Client: The target is a CENP-V/GFA domain-containing protein, with this sequence: MHHTNIPPLPLRGGCQCGKIRYTLLARPLVFYLCHCTECQRQTSSAFGESLRFRREDLDVDPGLQCISRESESGKQRQGWFCPDCGVRIWHGTSGSAEINIKAGTLDDTSWLMPAGHIWTSSKQKFMAIGADEISYERQPEDNYAALKQRWQQMTGSDPTVPG

The starting design is a 63-residue minibinder: VRYEDFSPENRGLFDLYRATQRGEDPIPKSEAQRQRMLAKVAARIEVNAGITEEQPREVARQQ

Predicted structure:
Amino acid sequence: MHHTNIPPLPLRGGCQCGKIRYTLLARPLVFYLCHCTECQRQTSSAFGESLRFRREDLDVDPGLQCISRESESGKQRQGWFCPDCGVRIWHGTSGSAEINIKAGTLDDTSWLMPAGHIWTSSKQKFMAIGADEISYERQPEDNYAALKQRWQQMTGSDPTVPG
Amino acid sequence: VRYEDFSPENRGLFDLYRATQRGEDPIPKSEAQRQRMLAKVAARIEVNAGITEEQPREVARQQ
Repeated sequence: MHHTNIPPLPLRGGCQCGKIRYTLLARPLVFYLCHCTECQRQTSSAFGESLRFRREDLDVDPGLQCISRESESGKQRQGWFCPDCGVRIWHGTSGSAEINIKAGTLDDTSWLMPAGHIWTSSKQKFMAIGADEISYERQPEDNYAALKQRWQQMTGSDPTVPG
Repeated sequence: VRYEDFSPENRGLFDLYRATQRGEDPIPKSEAQRQRMLAKVAARIEVNAGITEEQPREVARQQ
């Protein structure tokens, strides 16, 4: 199991062109990689980097635009992006108190270590998953509980234990 | 409450509060944005210190 230290609050980031900046006022609830084909398309890459926060802890500049689509449950899946450079900053589902920051938009990404992987059934073959890493073939059915627990272990704040 | 008595988490938030209050935050803000940041930071400090209870909410499944 890897350990990482979350930097002191606040966490900051923004879009590629600099028009939209944000500030995060709490520690992330969990960080994981999603290997689903939707995330691959959204990122033009192997996976999405999902850094979970409560919406109330995100302070973001005005001017983001929203792409919205209806999910199977009838809830709106919303992606918020900079209209000038196209970078997606965060996404969420209507009615949810939690959102995902696209972790690559942070100013400091050096501390990022995922708690695990979801949707590995679509994982690109060149990606290796370590034996100690949590993985789900599809959507987690435990409401992300194992990932959140692992995240707490990886990022513990005890001053006598590295973190 | 003294700065050194804050948790490490709240020390960073308190520094942000003071910088925002003094107009020293490097991120440009309108006055409305500045006031929202001050309110959000104060609310989070209070939750972290146990003064205000954080309300649970339904969380939709996300990828």

How does it sit on the target?

Consultant: Every structure here is a model of the complex, and every outcome is a prediction from such models, not a measurement. In the binder's first helix, Leu13 and Leu16 rest against the target's Leu9, Pro10 and Leu25. The following loop pairs Asp25 with target Arg12 and lays Ile27 against target Arg21. From the second helix, Met37 and Val41 supply packing, while Lys40 and Arg44 reach the target's acidic Glu56, Asp57 and Asp59. The third helix runs past target Arg54 toward Ser96 and Glu98.

Client: With that as the baseline, what does G12Y/D15R/Q62R do?

Consultant: It ranks far lower. In the baseline, binder Gly12 grazes target Leu9 and Pro10, Asp15 has no steady partner, and Gln62 hydrogen-bonds to target residues including Ser96. The new design cannot be placed reliably on the target, and no single swap can be blamed.

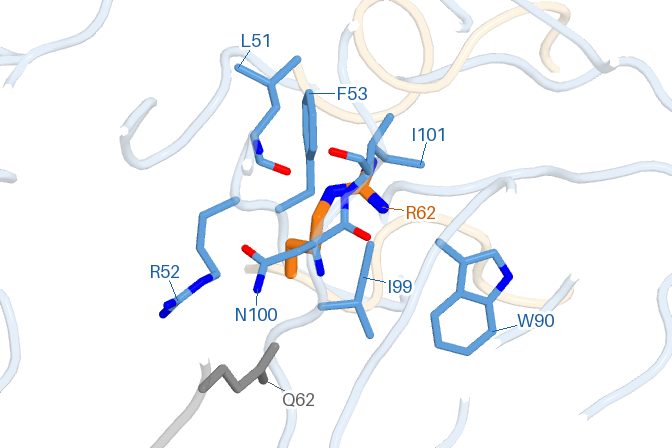
Q62R near target Phe53, Trp90 and Asn100, with the old side chain gray, the new one orange and target residues blue. In every panel, a dashed line is a polar contact in that particular model; the text goes by what most predictions agree on, which may be fewer bonds.

Client: What about G12R/K29S/M37D?

Consultant: This is expected to be a much weaker binder. Binder Lys29 normally forms a salt bridge with target Asp59, and Met37 lies against Thr23 and Asp59. Removing a positive charge and adding a negative one there may cause repulsion, but the design has no dependable pose to check this against.

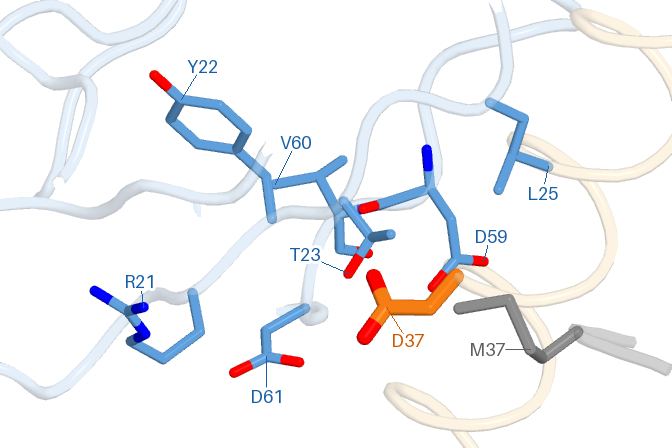
M37D with target Thr23, Leu25 and Asp59.

Client: And R44I alone?

Consultant: It is predicted to destabilize the complex severely. Binder Arg44 leans on target Leu25 and Ala26 and pairs with Glu56 and Asp57. With isoleucine, no convincing pose emerges, which suggests that hydrocarbon alone cannot replace those salt bridges.

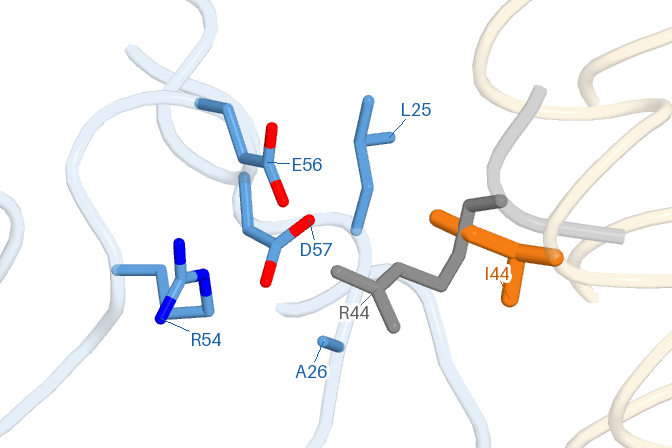
R44I with target Leu25, Glu56 and Asp57.

Client: How does K40I fare?

Consultant: Computed binding goes down sharply, and the binder's placement becomes uncertain. Its Lys40 touches target Leu25, hydrogen-bonds to the Leu58 backbone and pairs with Asp59. Both polar contacts need the amino group that isoleucine lacks, a likely reason for the drop.

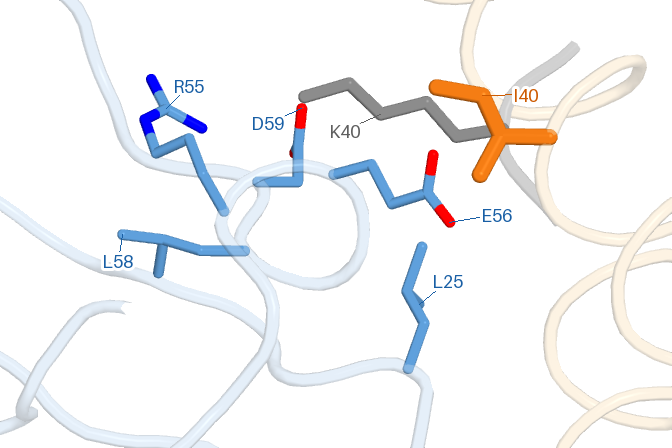
K40I with target Leu25, Leu58 and Asp59.

Client: What happens with I27D?

Consultant: It ranks far higher and becomes the baseline. Binder Ile27 only rests against target Arg21; aspartate keeps that contact and forms salt bridges with both Arg12 and Arg21. This basic patch seems to suit a small acid better than a branched hydrocarbon. Binder Pro26 also settles against target Arg12 and Gln33 bonds to target Asp61, although Lys29 loses its salt bridge.

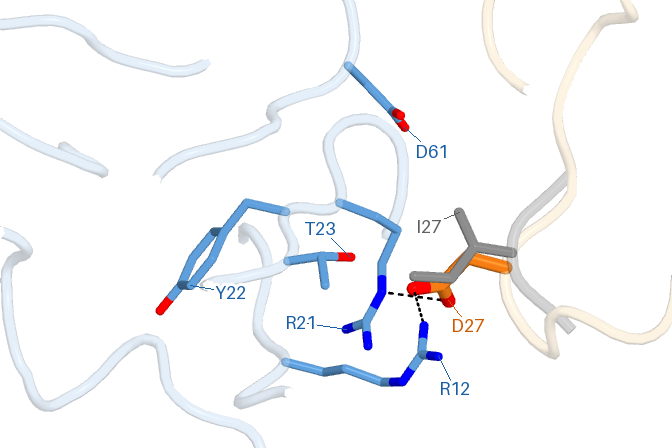
I27D with target Arg12 and Arg21.

Client: How about L16A/V41D/A49Y?

Consultant: The combination is predicted to be very damaging, and yields no reliable pose. Binder Leu16 covers target Pro10, Val41 covers target Leu25, and Ala49 has no regular contact. Shrinking one hydrophobic side chain and charging another plausibly spoils the packing, though the effects are not separated.

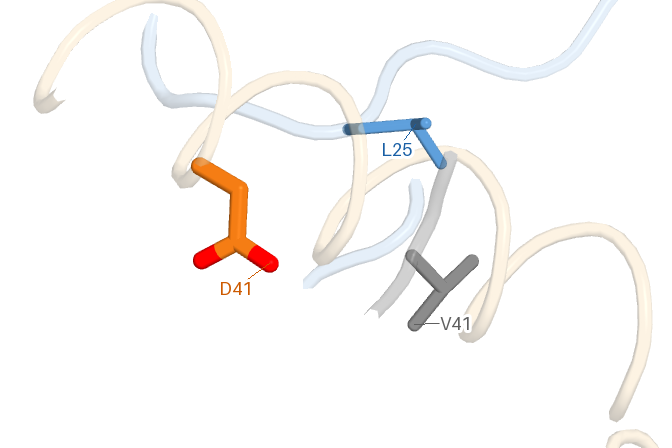
V41D with target Leu25.

Client: And G12R/D27G/V59I?

Consultant: That design ranks much lower, again without a trustworthy pose. Glycine cannot make binder Asp27's salt bridges, arginine adds bulk beside target Leu9 and Pro10, and V59I alters a side chain that touches target Glu98. Any of these could contribute.

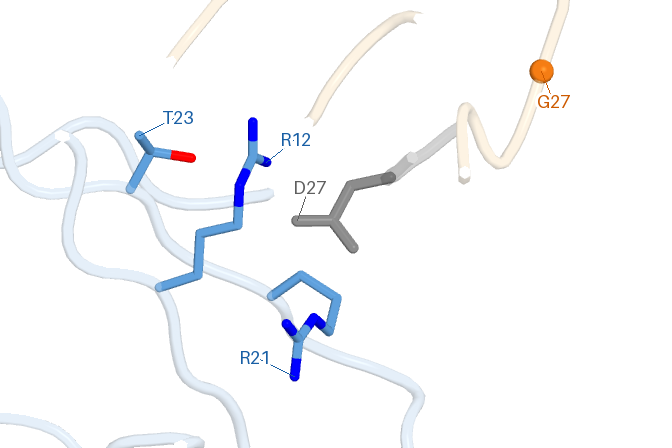
D27G with target Arg12, Arg21 and Thr23.

Client: What does R44W do?

Consultant: Computed binding falls steeply. Binder Arg44 pairs with target Glu56 and Asp57 in the baseline, whereas the tryptophan design finds no settled position. A large neutral ring appears no better suited to these acids than isoleucine.

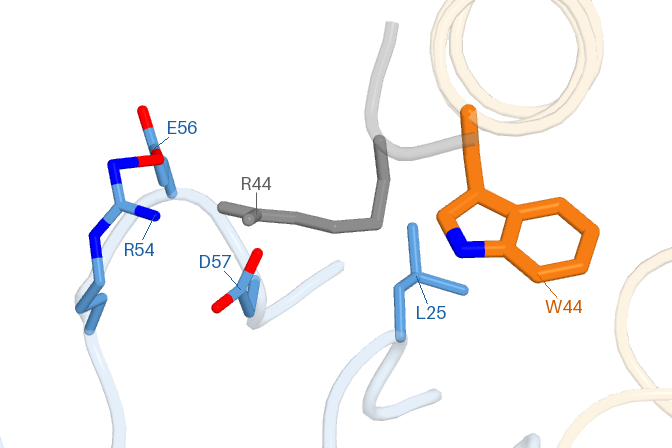
R44W with target Arg54, Glu56 and Asp57.

Client: What about G12N/P56L/Q62A?

Consultant: It is predicted to stabilize the complex, and all three swaps enter the baseline. Binder Asn12 skims target Pro8 and Leu9, position 56 has no steady contact before or after, and Ala62 gives up glutamine's hydrogen bonds. The pose shifts, bringing binder Arg44 against target Ala26 and costing Lys40 its Leu25 packing and Asp59 salt bridge. These contacts do not explain the gain.

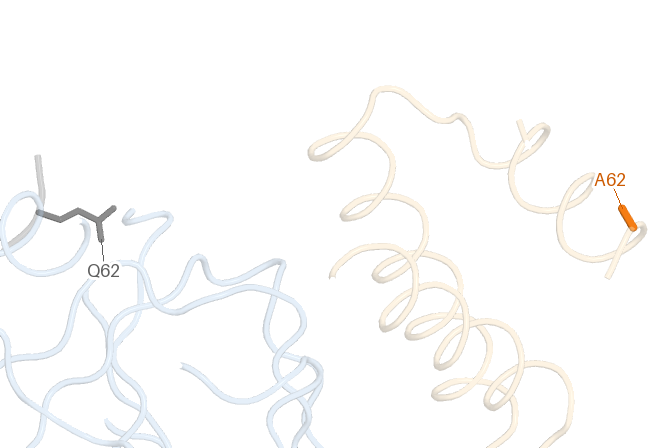
Q62A, with no target residue near enough to be drawn.

Client: How does K29T compare?

Consultant: It ranks far lower. Binder Lys29 only brushes target Thr23 and Asp59 here, and threonine makes no lasting contact. Nearby, binder Pro26 comes off target Arg12, and Asp27 moves its packing from Arg21 to Arg12. The loop may be disturbed, but the contacts hardly account for so large a drop.

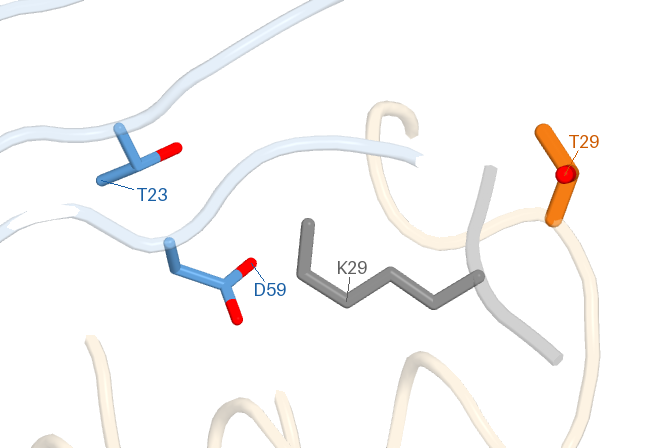
K29T with target Thr23 and Asp59.

Client: And E4D/D27G/Q55D?

Consultant: This is predicted to be tolerated, ranking about level, so the baseline stays. Binder positions 4 and 55 have no steady contacts either way. Gly27 loses both salt bridges, while binder Lys29 gains one with target Asp61 and Asn12 bonds to the target's Leu9 backbone. Those may compensate, or part of the benefit of I27D may come from removing isoleucine.

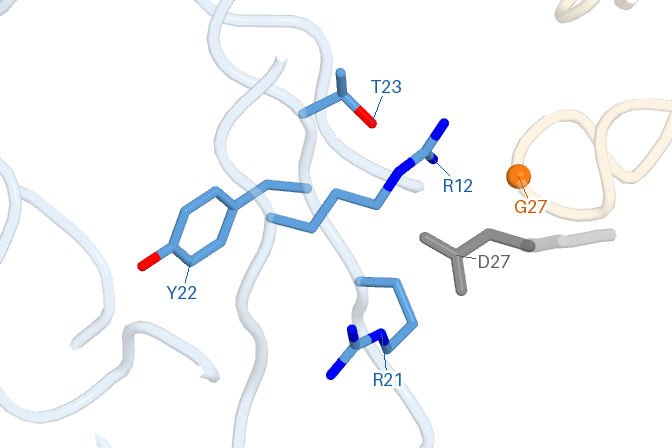
D27G with target Arg12, Arg21, Tyr22 and Thr23.

Client: What does P28Y give?

Consultant: A weaker binder is expected. Binder Pro28 lightly touches target Asp61, and tyrosine just reaches Thr23 and Asp59. Binder Arg36 gains a salt bridge to Asp59, but Pro26 leaves target Arg12. Proline's rigidity may help shape this loop.

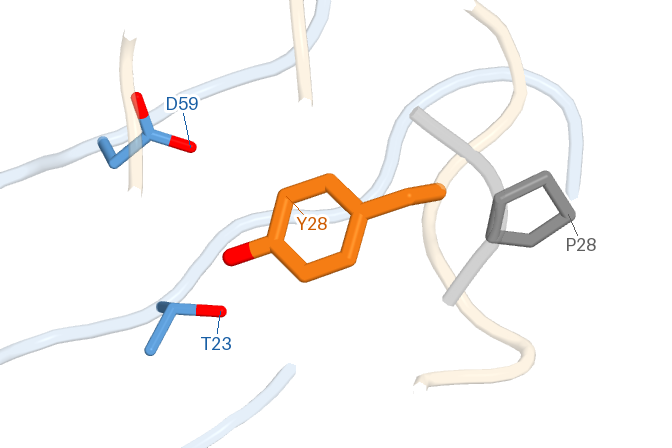
P28Y with target Thr23 and Asp59.

Client: How about D25K?

Consultant: Computed binding goes down. Binder Asp25 pairs with target Arg12, whereas lysine finds no partner, and Asp27 loses its own bridge to Arg12 too. A positive charge probably sits poorly beside that arginine, and new contacts elsewhere do not make up the loss.

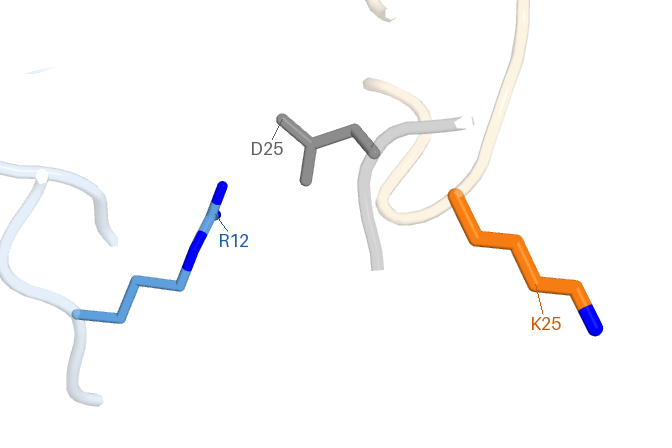
D25K with target Arg12.

Client: What happens with L13V/D27Q/Q33H?

Consultant: The design ranks lower. Binder Val13 keeps leucine's contact with target Leu9 but no longer reaches Leu25. Gln27 trades salt bridges for hydrogen bonds to target Arg21, Thr23 and Asp59, and His33 bonds to target Asp59 in place of Asp61. The new bonds apparently fail to repay the lost charge and packing, though no swap is isolated.

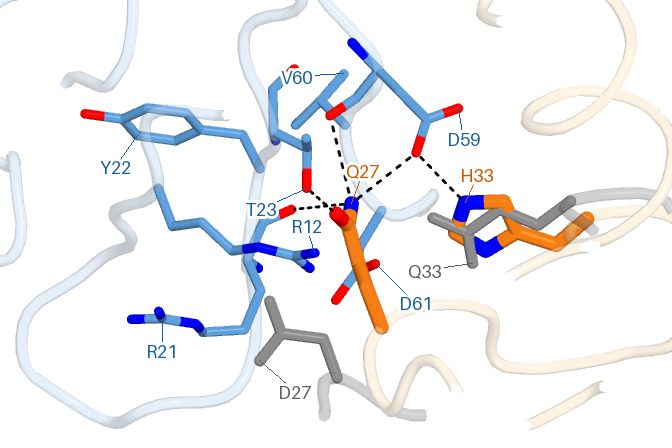
D27Q/Q33H with target Arg21, Thr23, Asp59 and Asp61.

Client: And N12G/V47K?

Consultant: It is expected to be a stronger binder and becomes the baseline. Binder position 12 returns to glycine, still at the fringe of the interface. Where Val47 has no steady contact, lysine forms a salt bridge with target Glu56, despite the nearby Arg54. Binder Arg36 and Lys40 also gain bridges to target Asp59. Better charge pairing is a plausible cause, but the credit belongs to the pair of swaps.

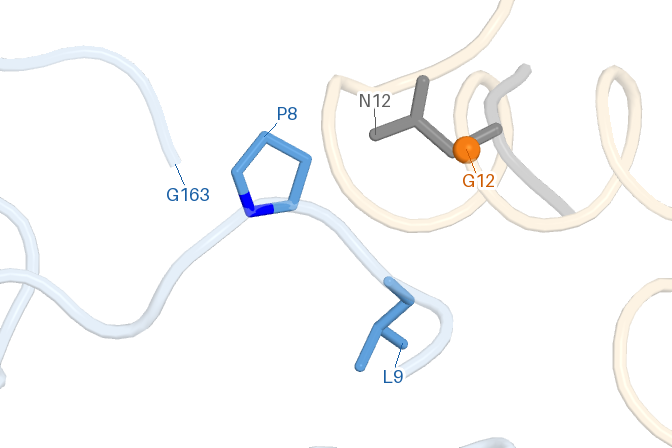
N12G with target Pro8, Leu9 and Gly163.

Client: How does D25S fare?

Consultant: It is predicted to destabilize the complex greatly. Serine loses the salt bridge to target Arg12, binder Pro26 slips off that arginine, and Asp27 lets go of target Arg21. Since a neutral residue also does harm here, the acid itself probably anchors the loop.

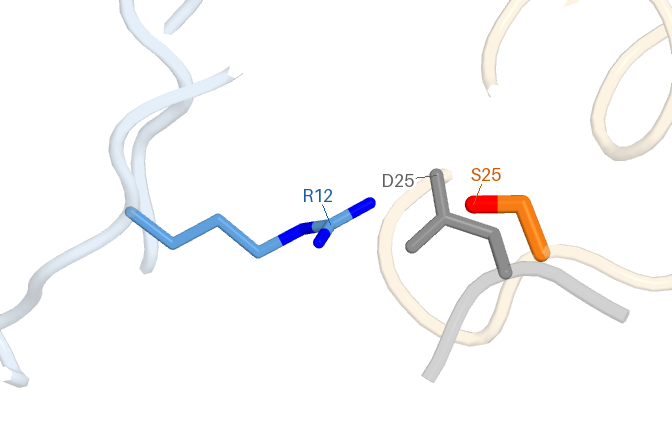
D25S with target Arg12.

Client: What about D27E/R44F/K47N?

Consultant: It ranks far lower. Binder Glu27 keeps both arginine salt bridges. Phe44 lies against target Leu25 but loses the bridge to Asp57, and Asn47 loses the one to Glu56. The missing positive charges are the likelier cause, in keeping with the single swaps at position 44.

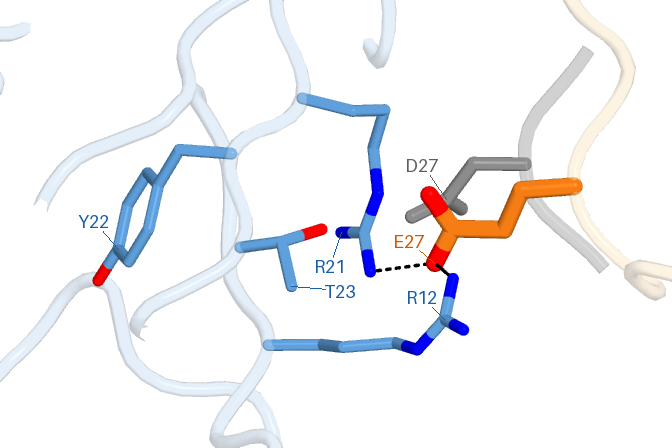
D27E with target Arg12 and Arg21.

Client: Which design is best overall?

Consultant: The one carrying I27D/V47K/P56L/Q62A, which ranks far above the start: VRYEDFSPENRGLFDLYRATQRGEDPDPKSEAQRQRMLAKVAARIEKNAGITEEQLREVARAQ

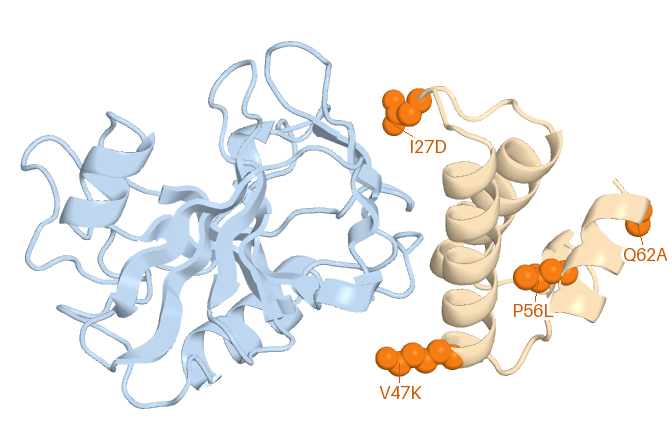
The whole final complex, with the target pale blue, the binder pale orange and side chains that differ from the start as orange spheres.

Client: So what does this target want from a binder?

Consultant: The predictions favor matching two oppositely charged patches. Facing target Arg12 and Arg21, they favor aspartate at binder position 25, where serine and lysine both rank lower. At 27, aspartate far outranks isoleucine, although glycine is tolerated in one combination. Facing target Glu56, Asp57 and Asp59, they favor long, positive side chains: binder Lys40 and Arg44 most clearly, and probably Lys47.

The best models also keep binder Leu13, Leu16, Met37 and Val41 as hydrophobic cover for target Leu9, Pro10, Thr23 and Leu25, though that evidence comes from combined swaps. The predictions argue against hydrophobic replacements at binder positions 40 and 44, against removing the acid at 25, and for keeping Pro28 and Lys29, which seem to matter even with little direct contact.